Sequence edits to a minibinder against a Cellulomonas FeoA family protein

The target is a FeoA family protein from Cellulomonas: MNLAQCPVDAHARVVALDAEQSMRLRMSELGLRVGAVVRVTQRAAFGGRVVAIGAQRFAVDGQTATRIAIEPVRGAHQSPRL

The starting binder is: MPKRRRSITATVPTPDPDDDGRPITWHIFATYDADDPAAAEAARRRAEAFVDDAVDYALREARSRGYTPTVEESEDDQ

Computed backbone of the complex, before any changes:
């Protein structure tokens, strides 16, 4: 699935960035890279998303969000059942 | 013209109400296709509108906390 399909308050792991190399490098330098776990904090205009990683926020438009492949992450917002 | 994907980015540091009082930095990324000249202007305007909307949101968050943030913008093509 991609980031544009991810619901608000969900945690997701980035599995691929299908973006231009310069954008991938810039995102990676800021912490948005393959393997990163992000929290989707808000919807943005035109199907965009805002995600959080620590003190960083990434607002990406809908086209960019569709090019960020993610997988859902369980338990990041709550503990597993005991 | 050759196919191009262009990007517009902005950075808005804001002081954070979150955990540590460390400033939150917003990084705003928008892309658009410039490979169809007839549609490229509309695509660019949409990307610019996204950036403007996200910057406005980040600025409102900063101002509600009493800060006057700065905005850095760049575009990744010519």

All structures and outcomes described here are computed predictions, not laboratory measurements.

Computationally, the binder carrying T9→R binds comparably to the starting design, which remains the baseline. On the binder's first strand, T9 only grazes target R26. Arginine packs against that residue but brings two positive charges together, and the effects may cancel.

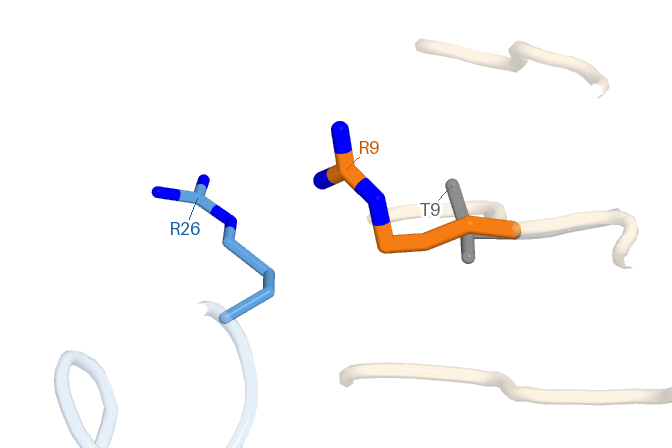
T9→R beside target R26, with the old side chain gray, the new one orange and the target blue. Throughout, dashed lines are the polar contacts of just the one model drawn; some don't hold up in repeat predictions, and the text doesn't count them.

The variant with F29→I and R65→Y is predicted to outperform the baseline and replaces it. On the second strand, I29 keeps the backbone hydrogen bonds to target A59 and D61 but gives up the ring's packing against target M23 and R26. Binder T9 gains a hydrogen bond to R26, perhaps because the smaller residue leaves room. Helix position 65 makes no stable contact in either form.

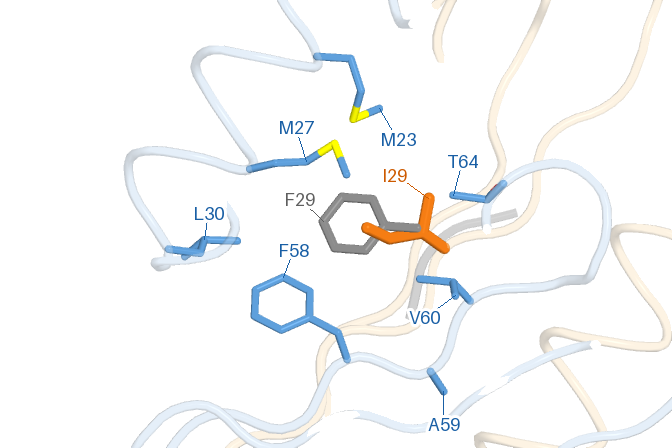
F29→I among target M23, M27, F58 and V60.

Predicted binding after R5→K is on par with the baseline, which is retained. This first-strand edit trades packing against target R67 for a marginal contact with target E20. Reduced repulsion from R67 may offset the lost packing.

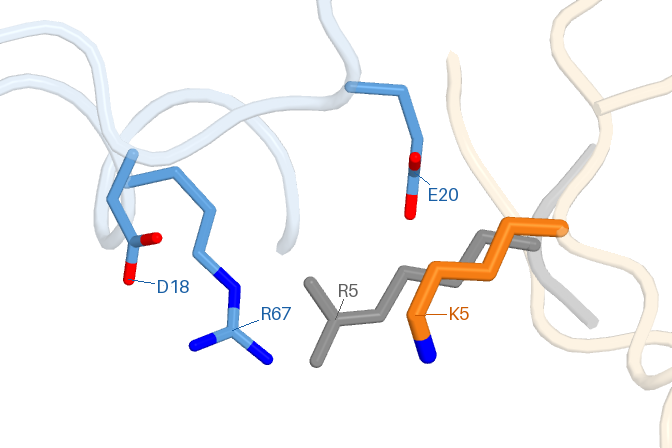
R5→K with target D18, E20 and R67.

If W26→F and S74→D are made, the baseline is expected to remain the better binder. Binder W26 lies against target V50, R57 and A59, whereas the smaller phenylalanine reaches only R57. On the third strand, D74 forms a salt bridge to target R26, but binder T9 and D76 lose their bonds to it. Either edit could be responsible.

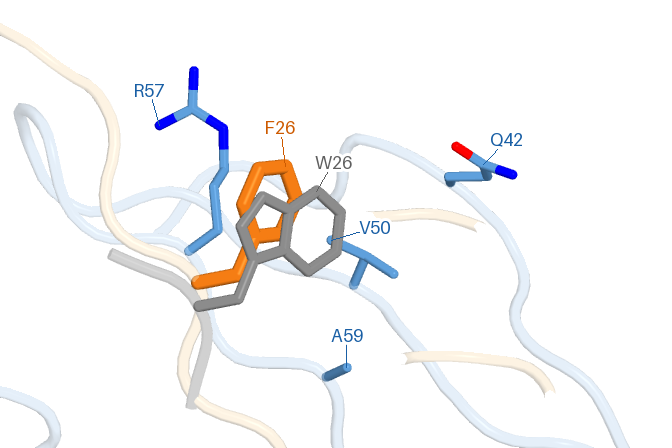
W26→F with target V50, R57 and A59.

With T25→D and T31→L, the modelled interaction is undermined. At one end of the second strand, position 25 loses its backbone hydrogen bond to target A55. At the other, leucine packs against target M23 and T64 but lacks the hydroxyl that bonded to T64, and the backbone bond to target D61 disappears. The added packing may not repay these polar losses.

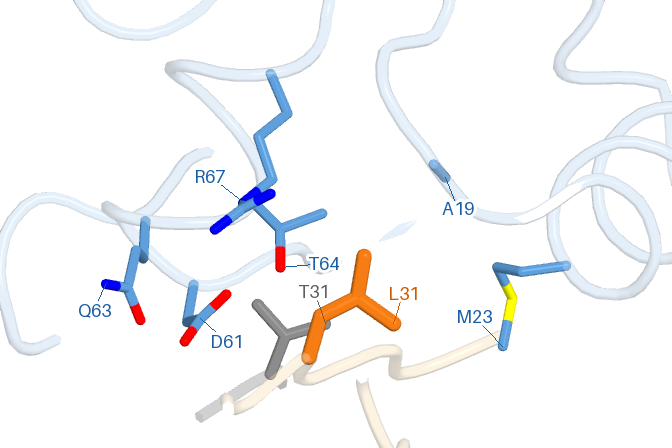
T31→L near target M23, D61 and T64.

The E72→T variant performs better than the baseline in the prediction and is carried forward. Neither residue at this third-strand position contacts the target steadily. Binder I24 gains packing against target Q56, and binder Q78 loses packing against target E20. Threonine generally suits strands, but the contacts offer no clear explanation.

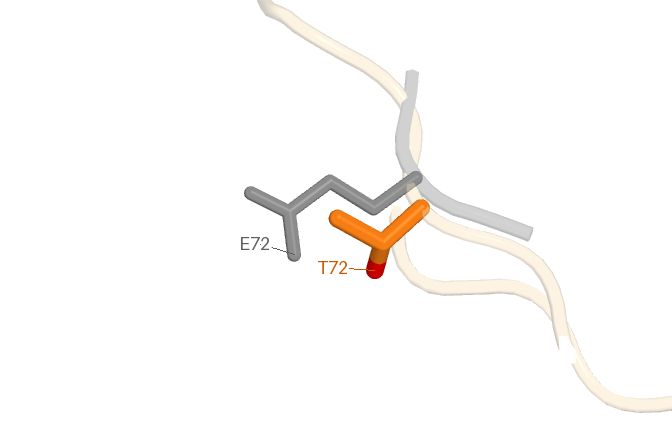
E72→T, with no target residue near enough to draw.

Computationally, the binder carrying the reversion I29→F binds less favorably than the baseline. The ring again presses against target M23 and R26, and binder T9 loses its hydrogen bond to R26. This single edit supports a contribution from isoleucine to the earlier gain, and suggests that extra packing here costs interactions nearby.

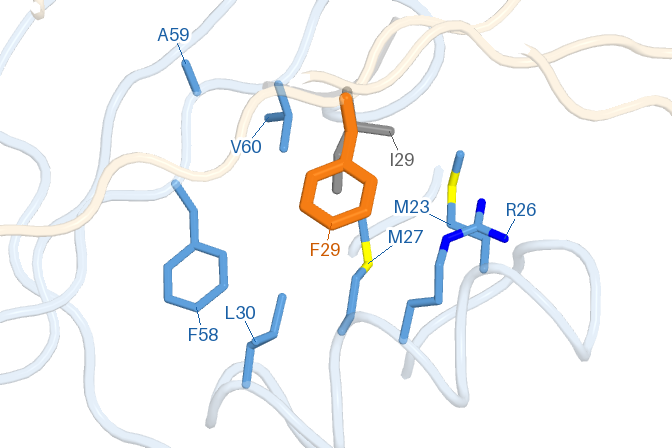
I29→F among target M23, R26, M27 and V60.

The variant with R5→Y and A30→V is predicted to perform far worse than the baseline. Binder R5, which by now forms a salt bridge to target D18 and rests against target R67, gives way to a neutral ring with no lasting contact. On the second strand, V30 packs against target D61 as alanine did. The lost bridge is a plausible cause, though valine's bulk may also matter.

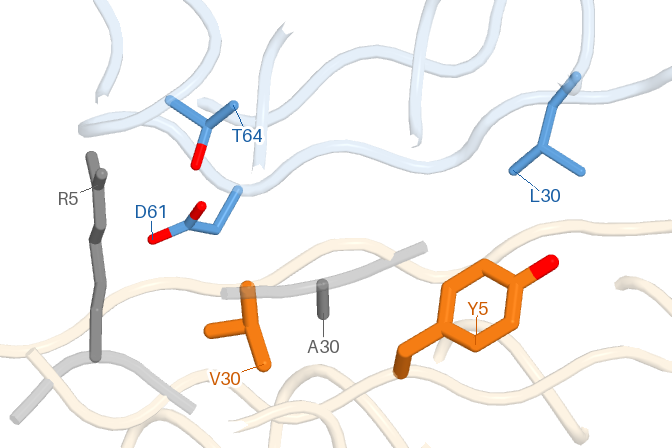
R5→Y and A30→V with target L30, D61 and T64, the old binder overlaid on the new pose.

Predicted binding after A58→L is worse than that of the baseline. This helix position has no steady target contact, yet binder T9 loses its bond to target R26, and binder I24 and W26 lose packing against target Q56 and A59, respectively. The effect is presumably indirect.

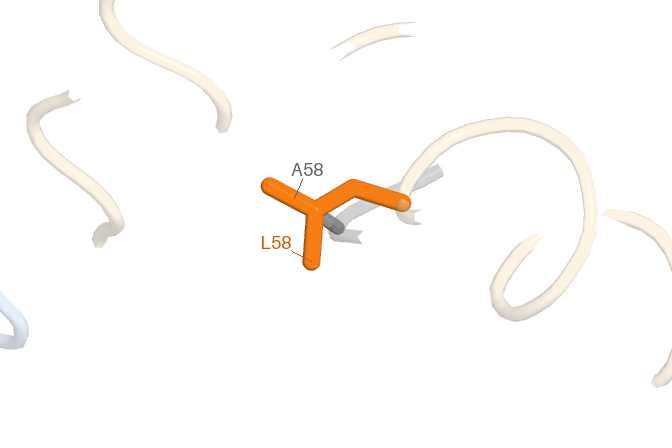
A58→L, with no target residue within drawing range.

If G21→A, D53→N, E61→D and Q78→H are combined, the baseline is expected to stay ahead. Loop position 21 and helix positions 53 and 61 touch the target lightly at most. The clearest loss is at the binder's terminus, where Q78 packs against target A19 and M23 and shares a backbone hydrogen bond with target E20. Histidine merely brushes target E20 and S22.

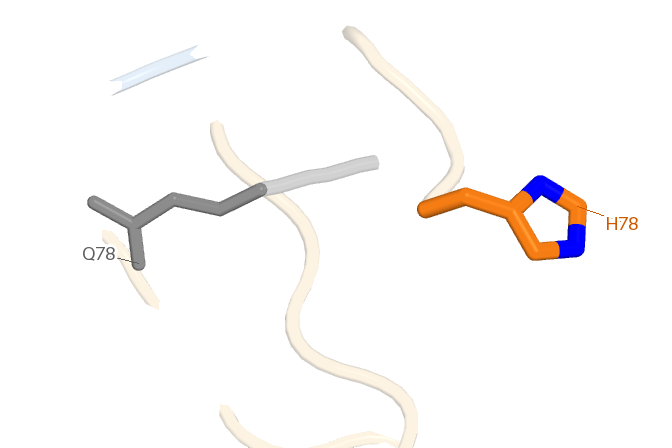
Q78→H, with the old binder overlaid on the new pose and no target residue close enough to show.

With T9→R, E48→R, A54→I and A58→L, the modelled interaction is reinforced, and this variant becomes the baseline. Binder R9 gives up threonine's hydrogen bond to target R26 and packs against target M23, despite the like charge of R26. The three helix edits make little or no target contact. Elsewhere, binder D18 gains a hydrogen bond to the backbone of target A55, and binder I28 meets target A59. Alone, T9→R was neutral and A58→L unfavorable, so their effects may depend on context, and no single edit can be credited.

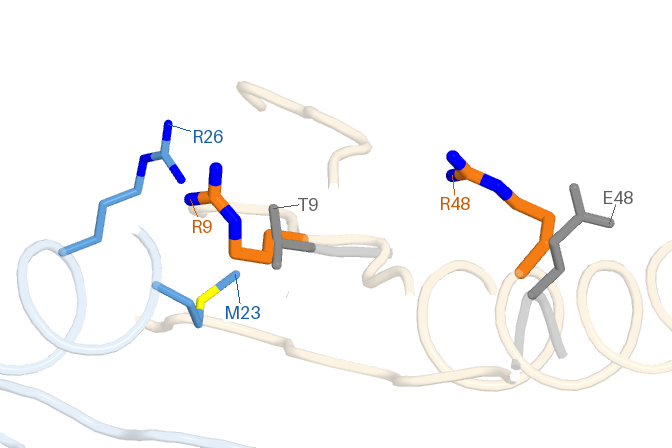
T9→R and E48→R, with target M23 and R26.

The variant with R5→K and D76→K falls below the baseline in the prediction. K5 still lies against target R67 but loses arginine's salt bridge and hydrogen bond to target D18. Reversing the charge at third-strand position 76 removes the bridge to target R26. R5→K was tolerated earlier, but R5 then had no bridge to lose.

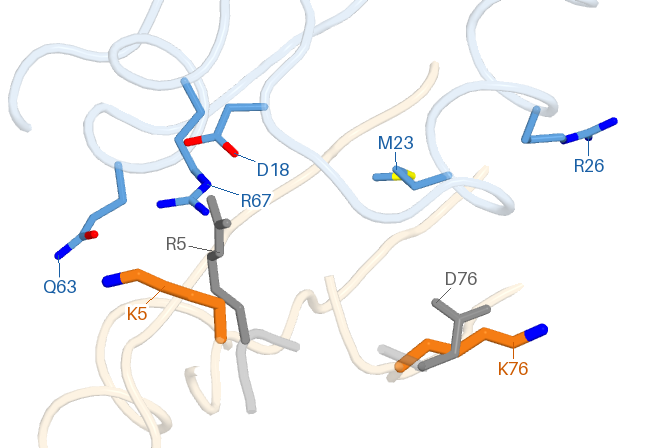
R5→K and D76→K with target D18, R26 and R67.

Computationally, the binder carrying R5→E, P23→I, I28→W and F50→W binds far less favorably than the baseline. It cannot be placed reliably on the target, so its contacts are unknown. In the baseline, binder I28 and helix residue F50 both lie against target A59, where two tryptophans may not fit. Glutamate also reverses the charge that paired with target D18.

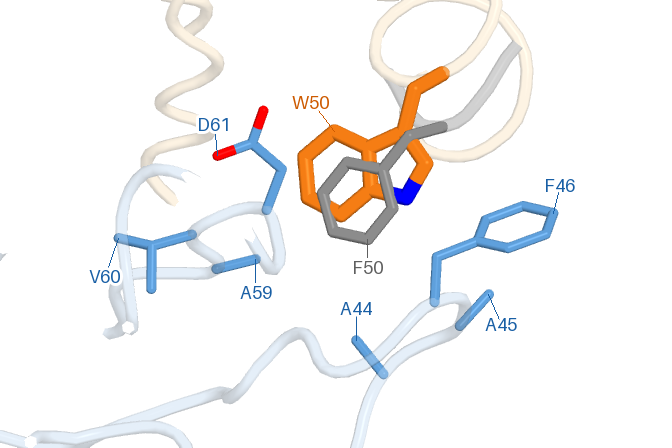
F50→W with target A44, A59, V60 and D61.

The variant with S7→L, P23→M, F50→I and Q78→D is predicted to fare far worse than the baseline, and its pose shifts. The F50 ring spans target A44, A59, V60 and D61, while isoleucine reaches only D61. Binder D78 loses the terminal contacts, and positions 7 and 23 remain peripheral. Losing both the ring and the terminal contacts may let the binder slide.

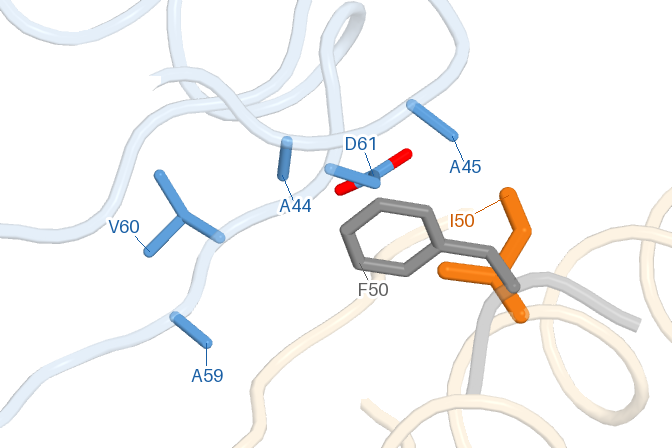
F50→I with target A44, A59, V60 and D61.

Predicted binding after R5→L and I29→E is weaker than that of the baseline. Binder E29 gains a salt bridge to target R26 and keeps its backbone bonds, but leaves target V60. L5 cannot bond to target D18 as arginine did, and binder Q78 releases target A19 and E20. The new bridge apparently fails to compensate.

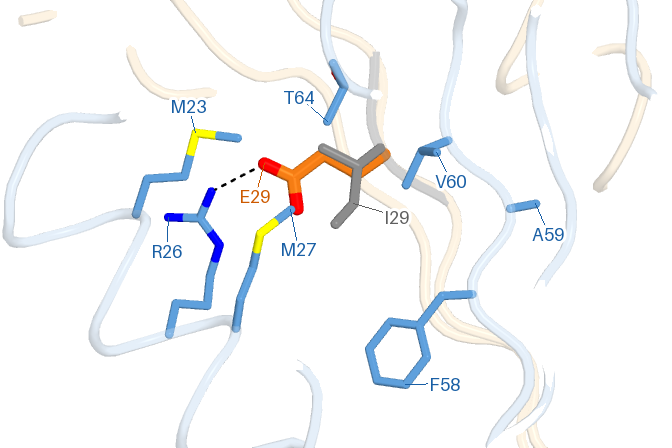
I29→E among target R26, M27 and V60.

If I24→V, T25→Y, D33→S and F50→L are made, the baseline is expected to be much the better binder. No dependable pose emerges. The edits affect binder I24, which rests on target R57, the strand-pairing T25, the peripheral D33 and the broadly packed F50. Loss of that ring is again a candidate cause, though it is not isolated.

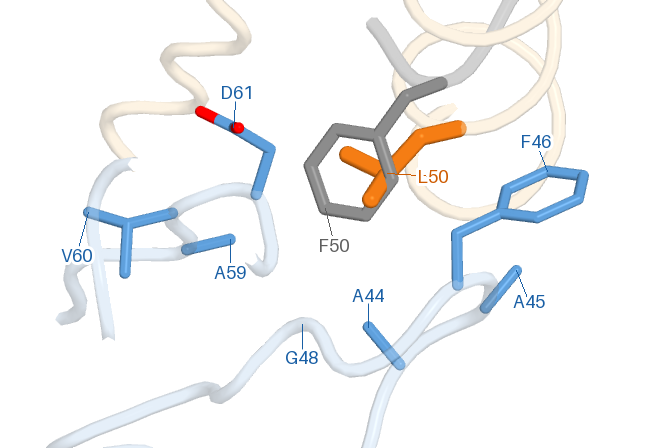
F50→L with target A44, F46, A59 and D61.

With S7→R, R9→K, D18→P and Q78→H, the modelled interaction is severely undermined. Binder R7 picks up packing against target M23 as position 9 loses it. Proline removes the binder loop's hydrogen bond to target A55, and H78 only skims target S22. Loosening the loop and the terminus together may explain the size of the drop.

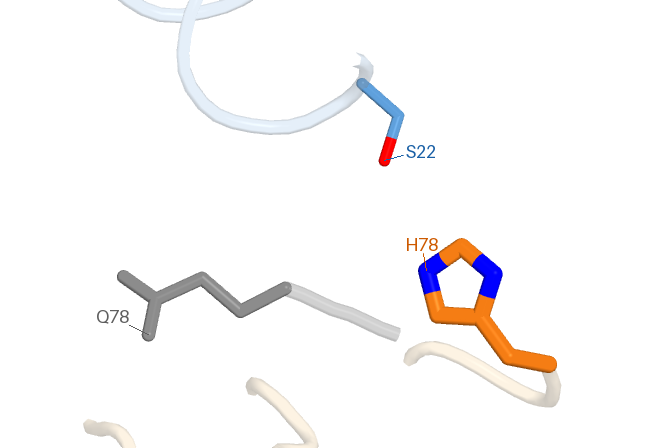
Q78→H near target S22, the old binder overlaid on the new pose.

The variant with R5→K, S7→L, R22→W and D77→N performs far worse than the baseline in the prediction. Binder L7 replaces R9 against target M23, K5 loses the bonds to target D18, and the binder's own D18 detaches from target A55. Positions 22 and 77 lose only faint contacts. The missing polar bonds probably contribute, but the edits cannot be separated.

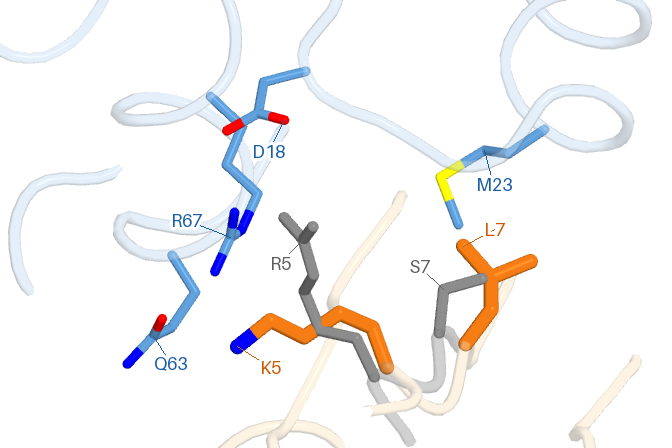
R5→K and S7→L with target D18, M23 and R67.

The best design carries T9→R, F29→I, E48→R, A54→I, A58→L, R65→Y and E72→T. Its interface is modelled with confidence, and it is predicted to bind far better than the starting design.

Its sequence is: MPKRRRSIRATVPTPDPDDDGRPITWHIIATYDADDPAAAEAARRRARAFVDDIVDYLLREARSYGYTPTVTESEDDQ

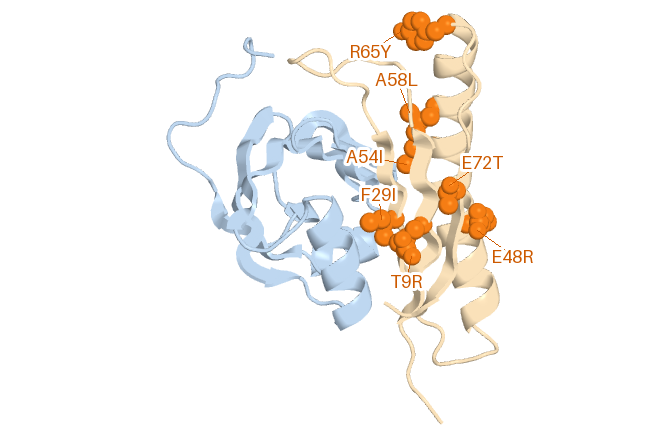
The final complex, with the target pale blue, the binder pale orange and side chains that differ from the start as orange spheres.

The predictions favor a binder whose second strand, through residues 25 to 31, pairs its backbone with target A55, R57, A59 and D61. Along that strand they favor a large aromatic at 26 over target V50, R57 and A59, a compact hydrophobic isoleucine at 29, and a hydroxyl at 31 for target T64. Binder H27 also bonds to target Q56, though it is never varied. From the helix, F50 covers target A44 and A59 to D61, and every variant replacing it fares far worse, always alongside other edits.

Around this core, the predictions favor binder R5 for target D18, binder D76 for target R26, binder D18 for the backbone of target A55, and binder Q78 against target A19, E20 and M23. Most of these preferences are inferred from combined edits. They argue against phenylalanine at 29, resizing the side chain at 50, and trading established polar contacts for new packing or a new salt bridge. Positions outside the interface also shift predicted binding, and are best judged in the sequence that will carry them.